# Mutating a minibinder against a DUF3137 protein

A phenylalanine on a strand of the target, the DUF3137 domain-containing protein from Bacteroides acidifaciens, offered its ring to the nonpolar side chains of an 80-residue minibinder. All structures and binding outcomes here were computed, and none was measured.

Target sequence: MSNISIINSDRSFAIRFFNFKYNDDSDYNYFQYKLCIENATFKVSTDTYSFVDELYRFRENLISFLRKEIKIIHFAPLEGMWQIKLSWRDAEIISLEGGISDIENIRSSLEFHVFLSIRDLLKTAKELGDFLLLYNKKSI

Starting binder: MNFEPVTVIIELEDPQGQEFTIRLNALLDDDGILYLDSLLPIEYDGDRLDGFISRAIQIDADGEETEIDPRDVQVKNLRQ

Co-folded model of the target and the binder:
Amino acid sequence: MSNISIINSDRSFAIRFFNFKYNDDSDYNYFQYKLCIENATFKVSTDTYSFVDELYRFRENLISFLRKEIKIIHFAPLEGMWQIKLSWRDAEIISLEGGISDIENIRSSLEFHVFLSIRDLLKTAKELGDFLLLYNKKSI
Amino acid sequence: MNFEPVTVIIELEDPQGQEFTIRLNALLDDDGILYLDSLLPIEYDGDRLDGFISRAIQIDADGEETEIDPRDVQVKNLRQ
Repeated sequence: MSNISIINSDRSFAIRFFNFKYNDDSDYNYFQYKLCIENATFKVSTDTYSFVDELYRFRENLISFLRKEIKIIHFAPLEGMWQIKLSWRDAEIISLEGGISDIENIRSSLEFHVFLSIRDLLKTAKELGDFLLLYNKKSI
Repeated sequence: MNFEPVTVIIELEDPQGQEFTIRLNALLDDDGILYLDSLLPIEYDGDRLDGFISRAIQIDADGEETEIDPRDVQVKNLRQ
């Protein structure tokens, strides 16, 4: 199983995407997966999904953002109860803001604002790229 | 003698200045004990919760916000 992660430099905060299941039995192609958000104090896990096109767009945006061609990334899967925003705090520090709600009972939530280095986000972009290469929807 | 259902907002800041806001359901008893009812599967160190709370806000049924001094309550988790 492939993992995609957003982990800060001292590993004090992590978002992990794992247990991907591809679905092509409707009008849409999407991945179901588990999302885990953690630091030293807490750990939150939920099941969610993202459309394949949303993940490809996120990878394109990560590359453009790291090249300073765009200033902000919003990644908020339409049917998920979680989102993130990436923006430059300065020339070398990236702000990661986001949140997650309880998908089963919309009565609990976590919001966060953390900091990443360029290297941290480059690793995420590589992991996402590698995952999408393994994506095995065959051409005709 | 009675439990009041309340919504609690907990704001945390770590030593690096990273910020976290947790919204939870809670029950408040007549003795000022908050029983947290986590509907997200949130795992946390309950013995250290007071060390990470900068602010606690009770929201009553009328929508009125009341500041709760973390030192005036004892936190209990209703674990699920």

That ring, target F42, lay against binder F20 and I22. The binder's second strand paired with the backbone of target S109, E111 and H113, and its fourth strand with target K43. Each candidate carried binder mutations made on the template, the best design at that point, and was compared with it.

## Candidate 1: I22L and P41T

Mutations: I22L and P41T | predicted binding call: greatly improved relative to the starting template.

Binder residue 22 moved its packing from target F42 to L110, while binder L12 gained contact with target T41 and F42. Binder P41 had only grazed the target, but threonine formed a backbone hydrogen bond with target S45. Supplying the amide hydrogen that proline lacks plausibly extended the strand pairing, although neither mutation was tested alone. Both were carried forward.

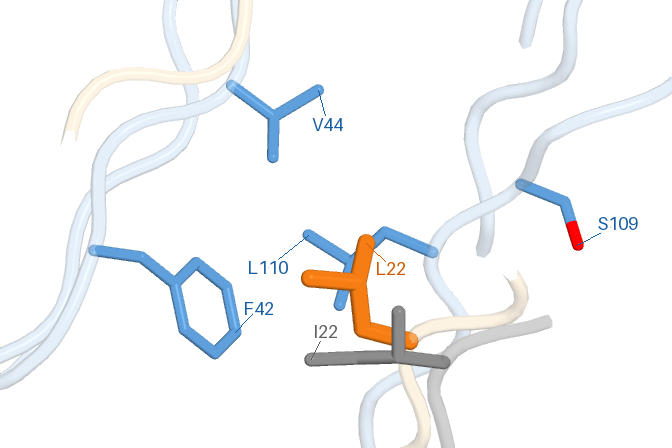
I22L, with the old side chain gray, the new one orange, and target F42, V44, S109 and L110 blue. In every panel, a dashed line is a polar contact in that particular model; the description keeps to bonds found in a majority of the models.

## Candidate 2: T21Y and L24R

Under T21Y and L24R, predicted affinity fell sharply. Binder T21 had paired with the backbone of target E111, and binder L24 had skimmed target S108. The variant could not be placed reliably, so it was unclear whether the bulky ring or the new charge mattered. The template stood.

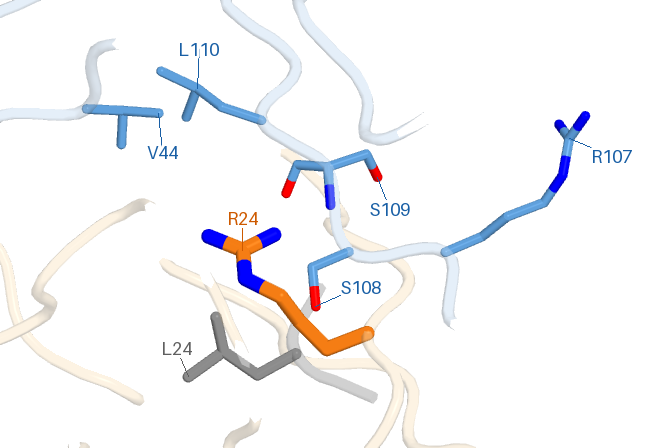
L24R laid onto the template's pose, near target V44 and R107 through L110.

## Candidate 3: L12Y and I42D

L12Y and I42D left the modelled hold on the target looser. Binder Y12 kept contact with target T41 and hydrogen-bonded to N39, but gave up F42. Aspartate lost binder I42's faint contact with target K43 and V44, and the binder shifted. Added polarity may have suited this nonpolar patch poorly. Neither mutation was kept.

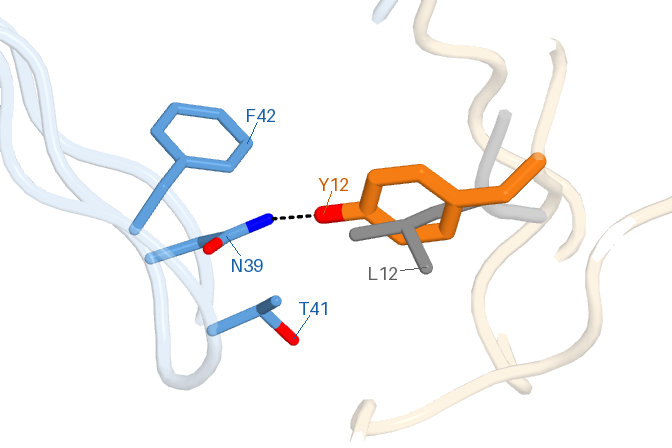
L12Y beside target N39, T41 and F42.

## Candidate 4: F20Q and T41A

The predicted affinity of the F20Q and T41A variant came out far behind the template's. Binder F20 had nestled among target F13, N39, F112 and V114, and binder T41 had paired with target S45. No dependable binding arrangement emerged. Losing the ring was a plausible cause, since alanine can still pair through its backbone, but the effects were not separated. Both were discarded.

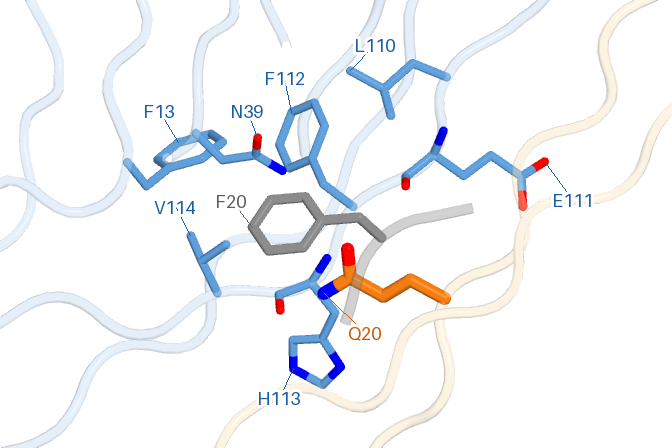
F20Q laid onto the template's pose, with target residues including F13, N39, F112 and V114.

## Candidate 5: E19S and L24P

The computed effect of E19S and L24P on binding was negative. Serine preserved the backbone pairing with target H113, and proline, like leucine, hardly reached target S108. Elsewhere, hydrogen bonds to target T46, D102 and S108 were lost, while contacts with A40 and T41 appeared. Proline may have distorted the second strand. The template was retained.

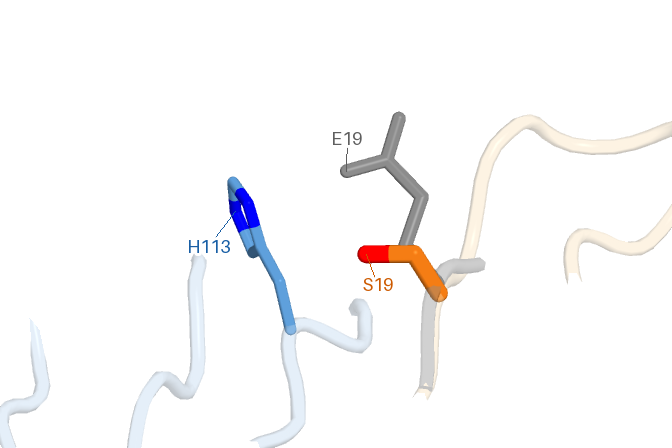
E19S beside target H113.

## Candidate 6: L39R and E43I

Mutations: L39R and E43I | predicted binding call: about unchanged relative to the template.

Arginine kept binder L39's backbone hydrogen bonds to target T46 and D102, and added salt bridges to target E79 and E104. Binder I43 still paired with target K43 but no longer packed against it. Gains and losses may have cancelled, or the salt bridges may have been worth little in water. Neither mutation was adopted.

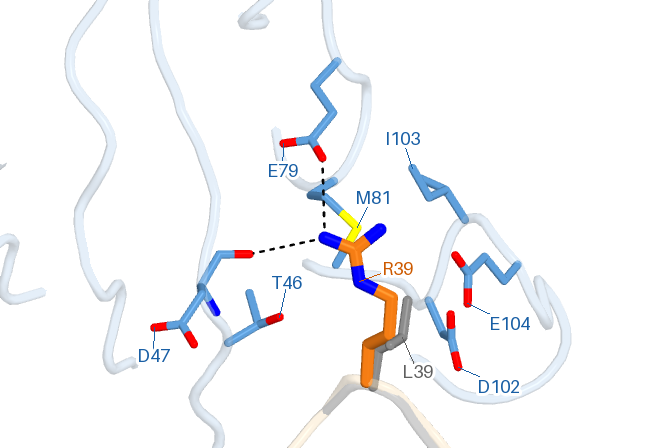
L39R with target residues including T46, E79, M81, D102 and E104.

## Candidate 7: T21V and F52L

Under T21V and F52L, predicted affinity hardly moved. Valine, which suits strands much as threonine does, maintained the backbone pairing with target E111. Leucine lost most of binder F52's contact with target T41, suggesting that this contact contributed little. The template stayed.

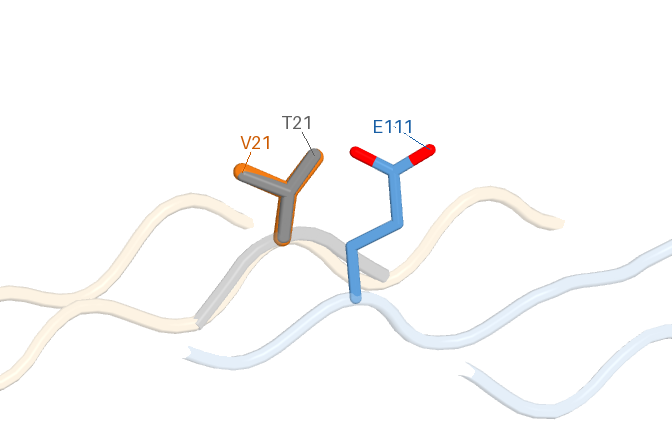
T21V beside target E111.

## Candidate 8: L40N and Y44S

L40N and Y44S loosened the binder's predicted hold. Binder L40 had sat among target V44, T46, I100, S101, D102 and S108, where asparagine found no lasting contact. Serine gave up binder Y44's packing against target F42 and only brushed target T41. Either loss of packing could have contributed, and both mutations were dropped.

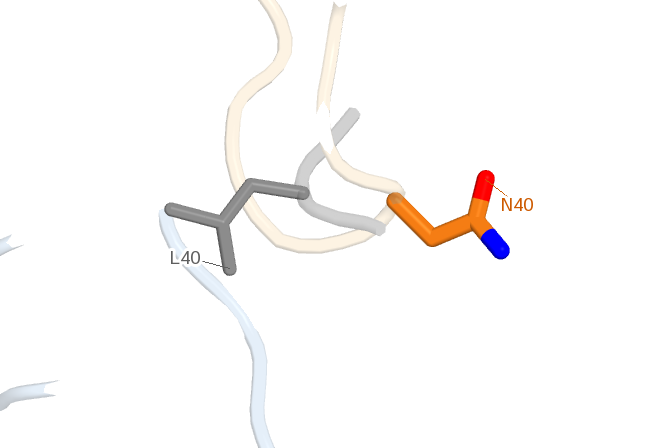
L40N, with the old binder laid onto the new pose and no target residue close enough to draw.

## Candidate 9: S38E and E43Q

The computed affinity of the S38E and E43Q variant came out behind the template's. Binder S38 had hydrogen-bonded to target D102, whereas glutamate, an unlikely partner for another acid, made no stable contact. Binder Q43 lost the pairing with target K43 and merely grazed target T41 and F42. Neither was kept.

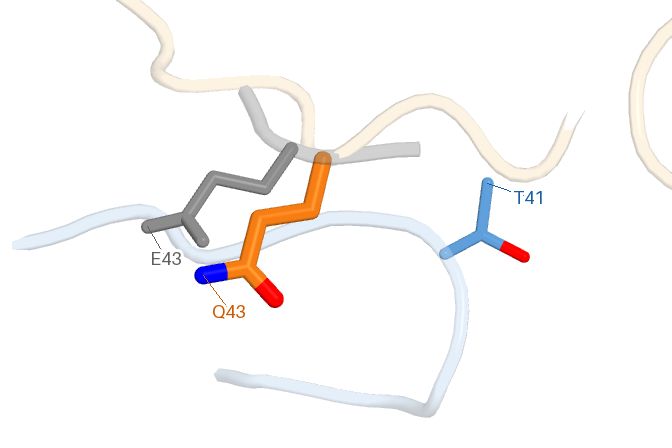
E43Q near target T41, with the old binder laid onto the new pose.

## Candidate 10: S38H and E43Q

The predicted effect of S38H and E43Q on binding was negative. This time binder Q43 stayed paired with target K43, though without glutamate's packing. Histidine also failed to replace serine's bond to target D102, hinting that a small hydroxyl fitted better than either larger group. Since both candidates contained E43Q, position 38 could not take sole blame. The template stood.

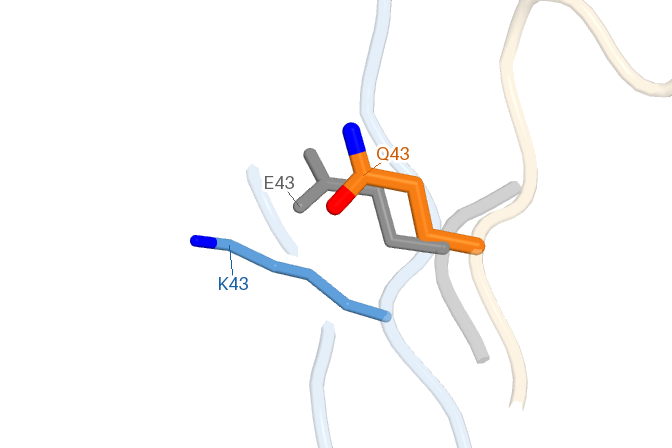
E43Q beside target K43.

## Candidate 11: L40N

Mutation: L40N | predicted binding call: weakened relative to the template.

On its own, asparagine again lost leucine's contacts around target V44 and I100, and the bond from binder S38 to target D102 disappeared. Leucine probably anchored this binder loop by burying nonpolar surface, a job poorly suited to an amide. The mutation was set aside.

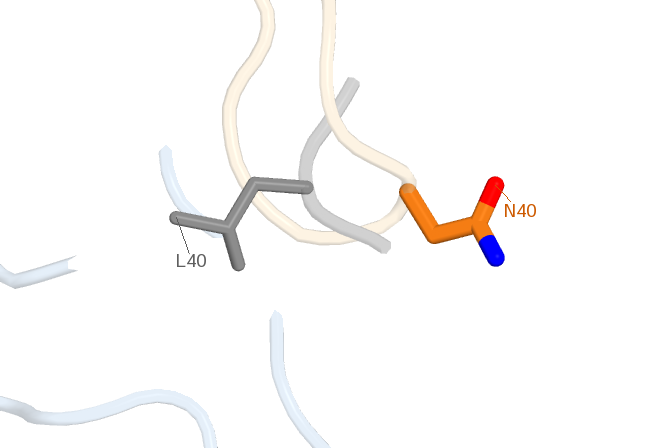
L40N, with the old binder overlaid on the new pose and no target residue within drawing range.

## Candidate 12: E19R and F20Y

Under E19R and F20Y, predicted affinity rose sharply. Arginine retained the backbone pairing with target H113 and added a hydrogen bond to that residue. Tyrosine preserved phenylalanine's contacts with target F13, N39, F112 and V114 and also reached F42. Fuller aromatic packing and the added bond could each have helped. Both mutations entered the template.

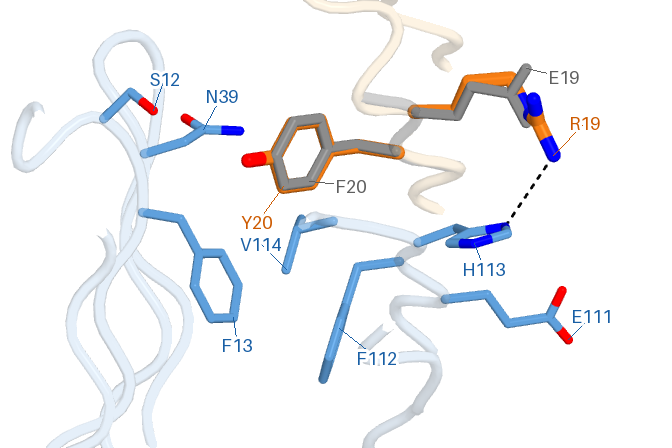
F20Y and E19R with target residues including F13, N39, F112, H113 and V114.

## Candidate 13: Q16Y and L40R

Q16Y and L40R left the modelled hold far looser. Binder residue 16 lay at the fringe, near target F115, in both forms. Arginine abandoned leucine's seat around target V44 and I100 and only skimmed S45 and E104. As with asparagine, a polar replacement seemed ill suited there, though tyrosine's share was unknown. Both were discarded.

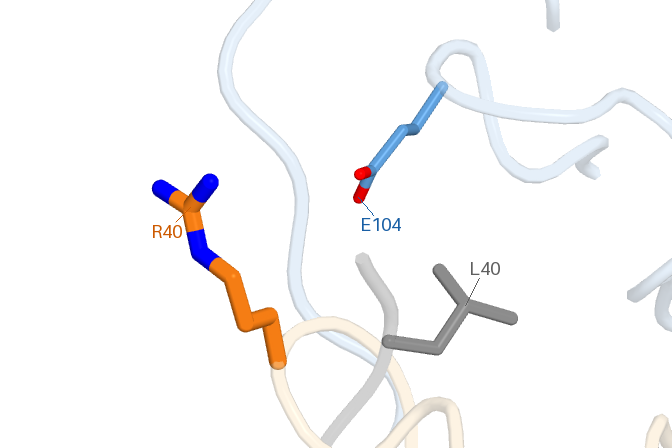
L40R near target E104, with the old binder laid onto the new pose.

## Candidate 14: D37S

The predicted affinity of the D37S variant came out far behind the template's. Aspartate and serine both made only marginal contact with target D102, and binder L49 lost its packing against target F42. These small changes did not explain so large a drop. Binder D37 was retained.

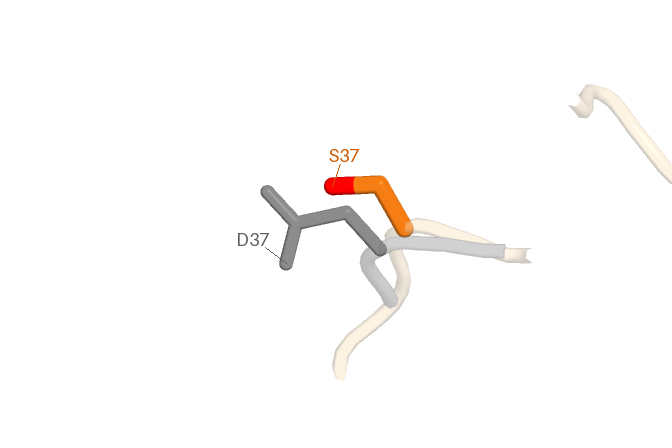
D37S, with no target residue near enough to draw.

## Candidate 15: R23K and N25E

The computed effect of R23K and N25E on binding was negative. Lysine maintained the backbone pairing with target S109. Glutamate still lay against target R107 and also reached I106, but lost asparagine's hydrogen bond to the R107 backbone. A carboxylate cannot donate such a bond, which may have contributed. Neither mutation was kept.

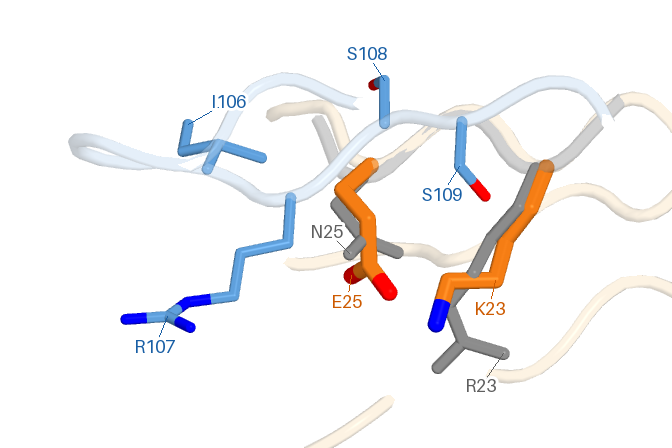
N25E and R23K beside target I106, R107, S108 and S109.

## Candidate 16: I42V

Mutation: I42V | predicted binding call: greatly weakened relative to the template.

Valine still met target V44, as isoleucine had. However, binder S38 lost its bond to target D102, and binder L39 its packing against target M81 and E104. The shorter side chain may have altered how that loop sat, although the local contact did not explain the size of the loss. Isoleucine stayed.

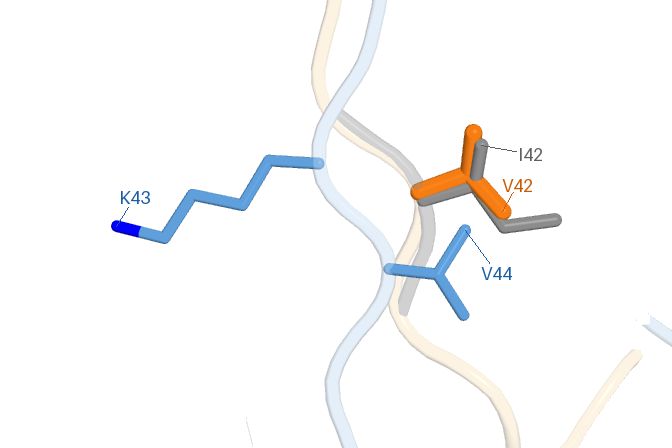
I42V beside target K43 and V44.

## Candidate 17: R48D

Under R48D, predicted affinity moved upward. Arginine had hydrogen-bonded to the backbone of target A40, whereas aspartate used its own backbone to bond with target T41. Binder Y44 and D45 also engaged that threonine, by packing and backbone pairing respectively, and binder R79 formed a salt bridge with target E104. The benefit seemed indirect, perhaps arising from a resettled loop. R48D joined the template.

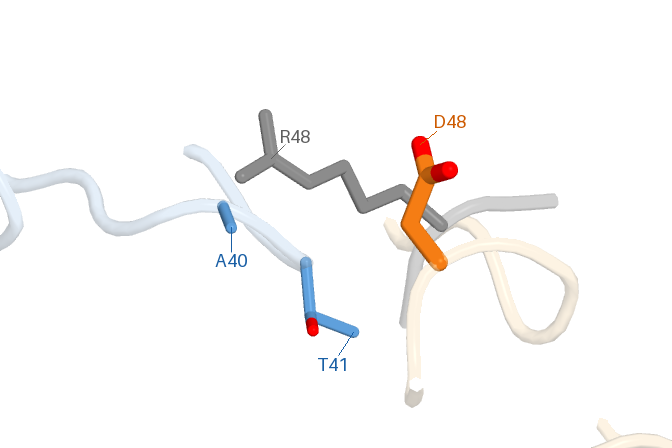
R48D near target A40 and T41, with the old binder laid onto the new pose.

## Candidate 18: I42T

I42T left the predicted hold far looser than the template's. Threonine did not sustain isoleucine's contact with target V44, and hydrogen bonds from binder S38 to target D102 and binder L39 to target T46 vanished. Together with the valine and aspartate variants, this suggested that both size and nonpolar character mattered here. The mutation was dropped.

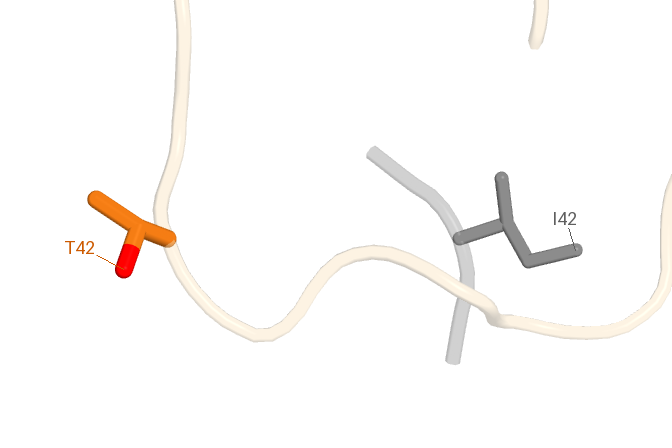
I42T, with the old binder laid onto the new pose and no target residue close enough to show.

## The final design

Candidate 17 was the best overall, carrying E19R, F20Y, I22L, P41T and R48D. It was predicted to bind far better than the starting binder, with a confidently modelled interface.

Final sequence: MNFEPVTVIIELEDPQGQRYTLRLNALLDDDGILYLDSLLTIEYDGDDLDGFISRAIQIDADGEETEIDPRDVQVKNLRQ

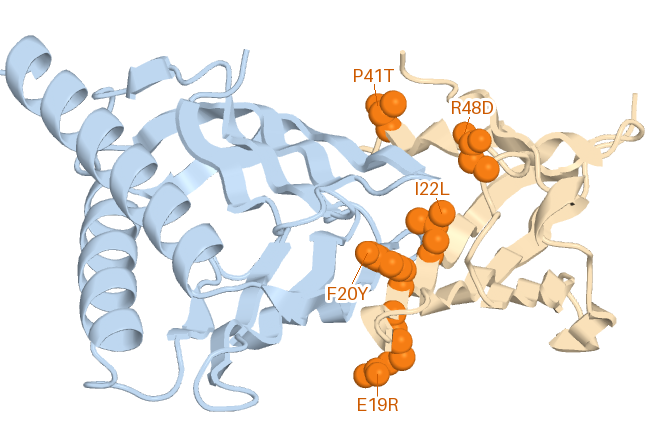
The final complex, with the target pale blue, the binder pale orange and side chains that differ from the start as orange spheres.

## What the predictions favored

The predictions favored backbone pairing along two target strands: binder residues 19, 21 and 23 with target H113, E111 and S109, and binder residues 41, 43 and 45 with target S45, K43 and T41. Threonine in place of proline at binder position 41 helped jointly with leucine at 22. So did arginine at 19 jointly with tyrosine at 20, whose ring met target F13, F42, F112 and V114.

Around target V44 and I100, the preferred binder side chains were nonpolar: leucine at 40 and a full-sized isoleucine at 42. The favored binder also had serine at 38 for target D102, asparagine at 25 beside target R107, and aspartates at 37 and 48, whose value appeared indirect.

The predictions argued against polar residues at binder position 40, smaller ones at 42 and serine at 37. Less certainly, because these mutations came in pairs, they disfavored removing the ring at 20, enlarging residue 38, or placing proline or arginine at 24.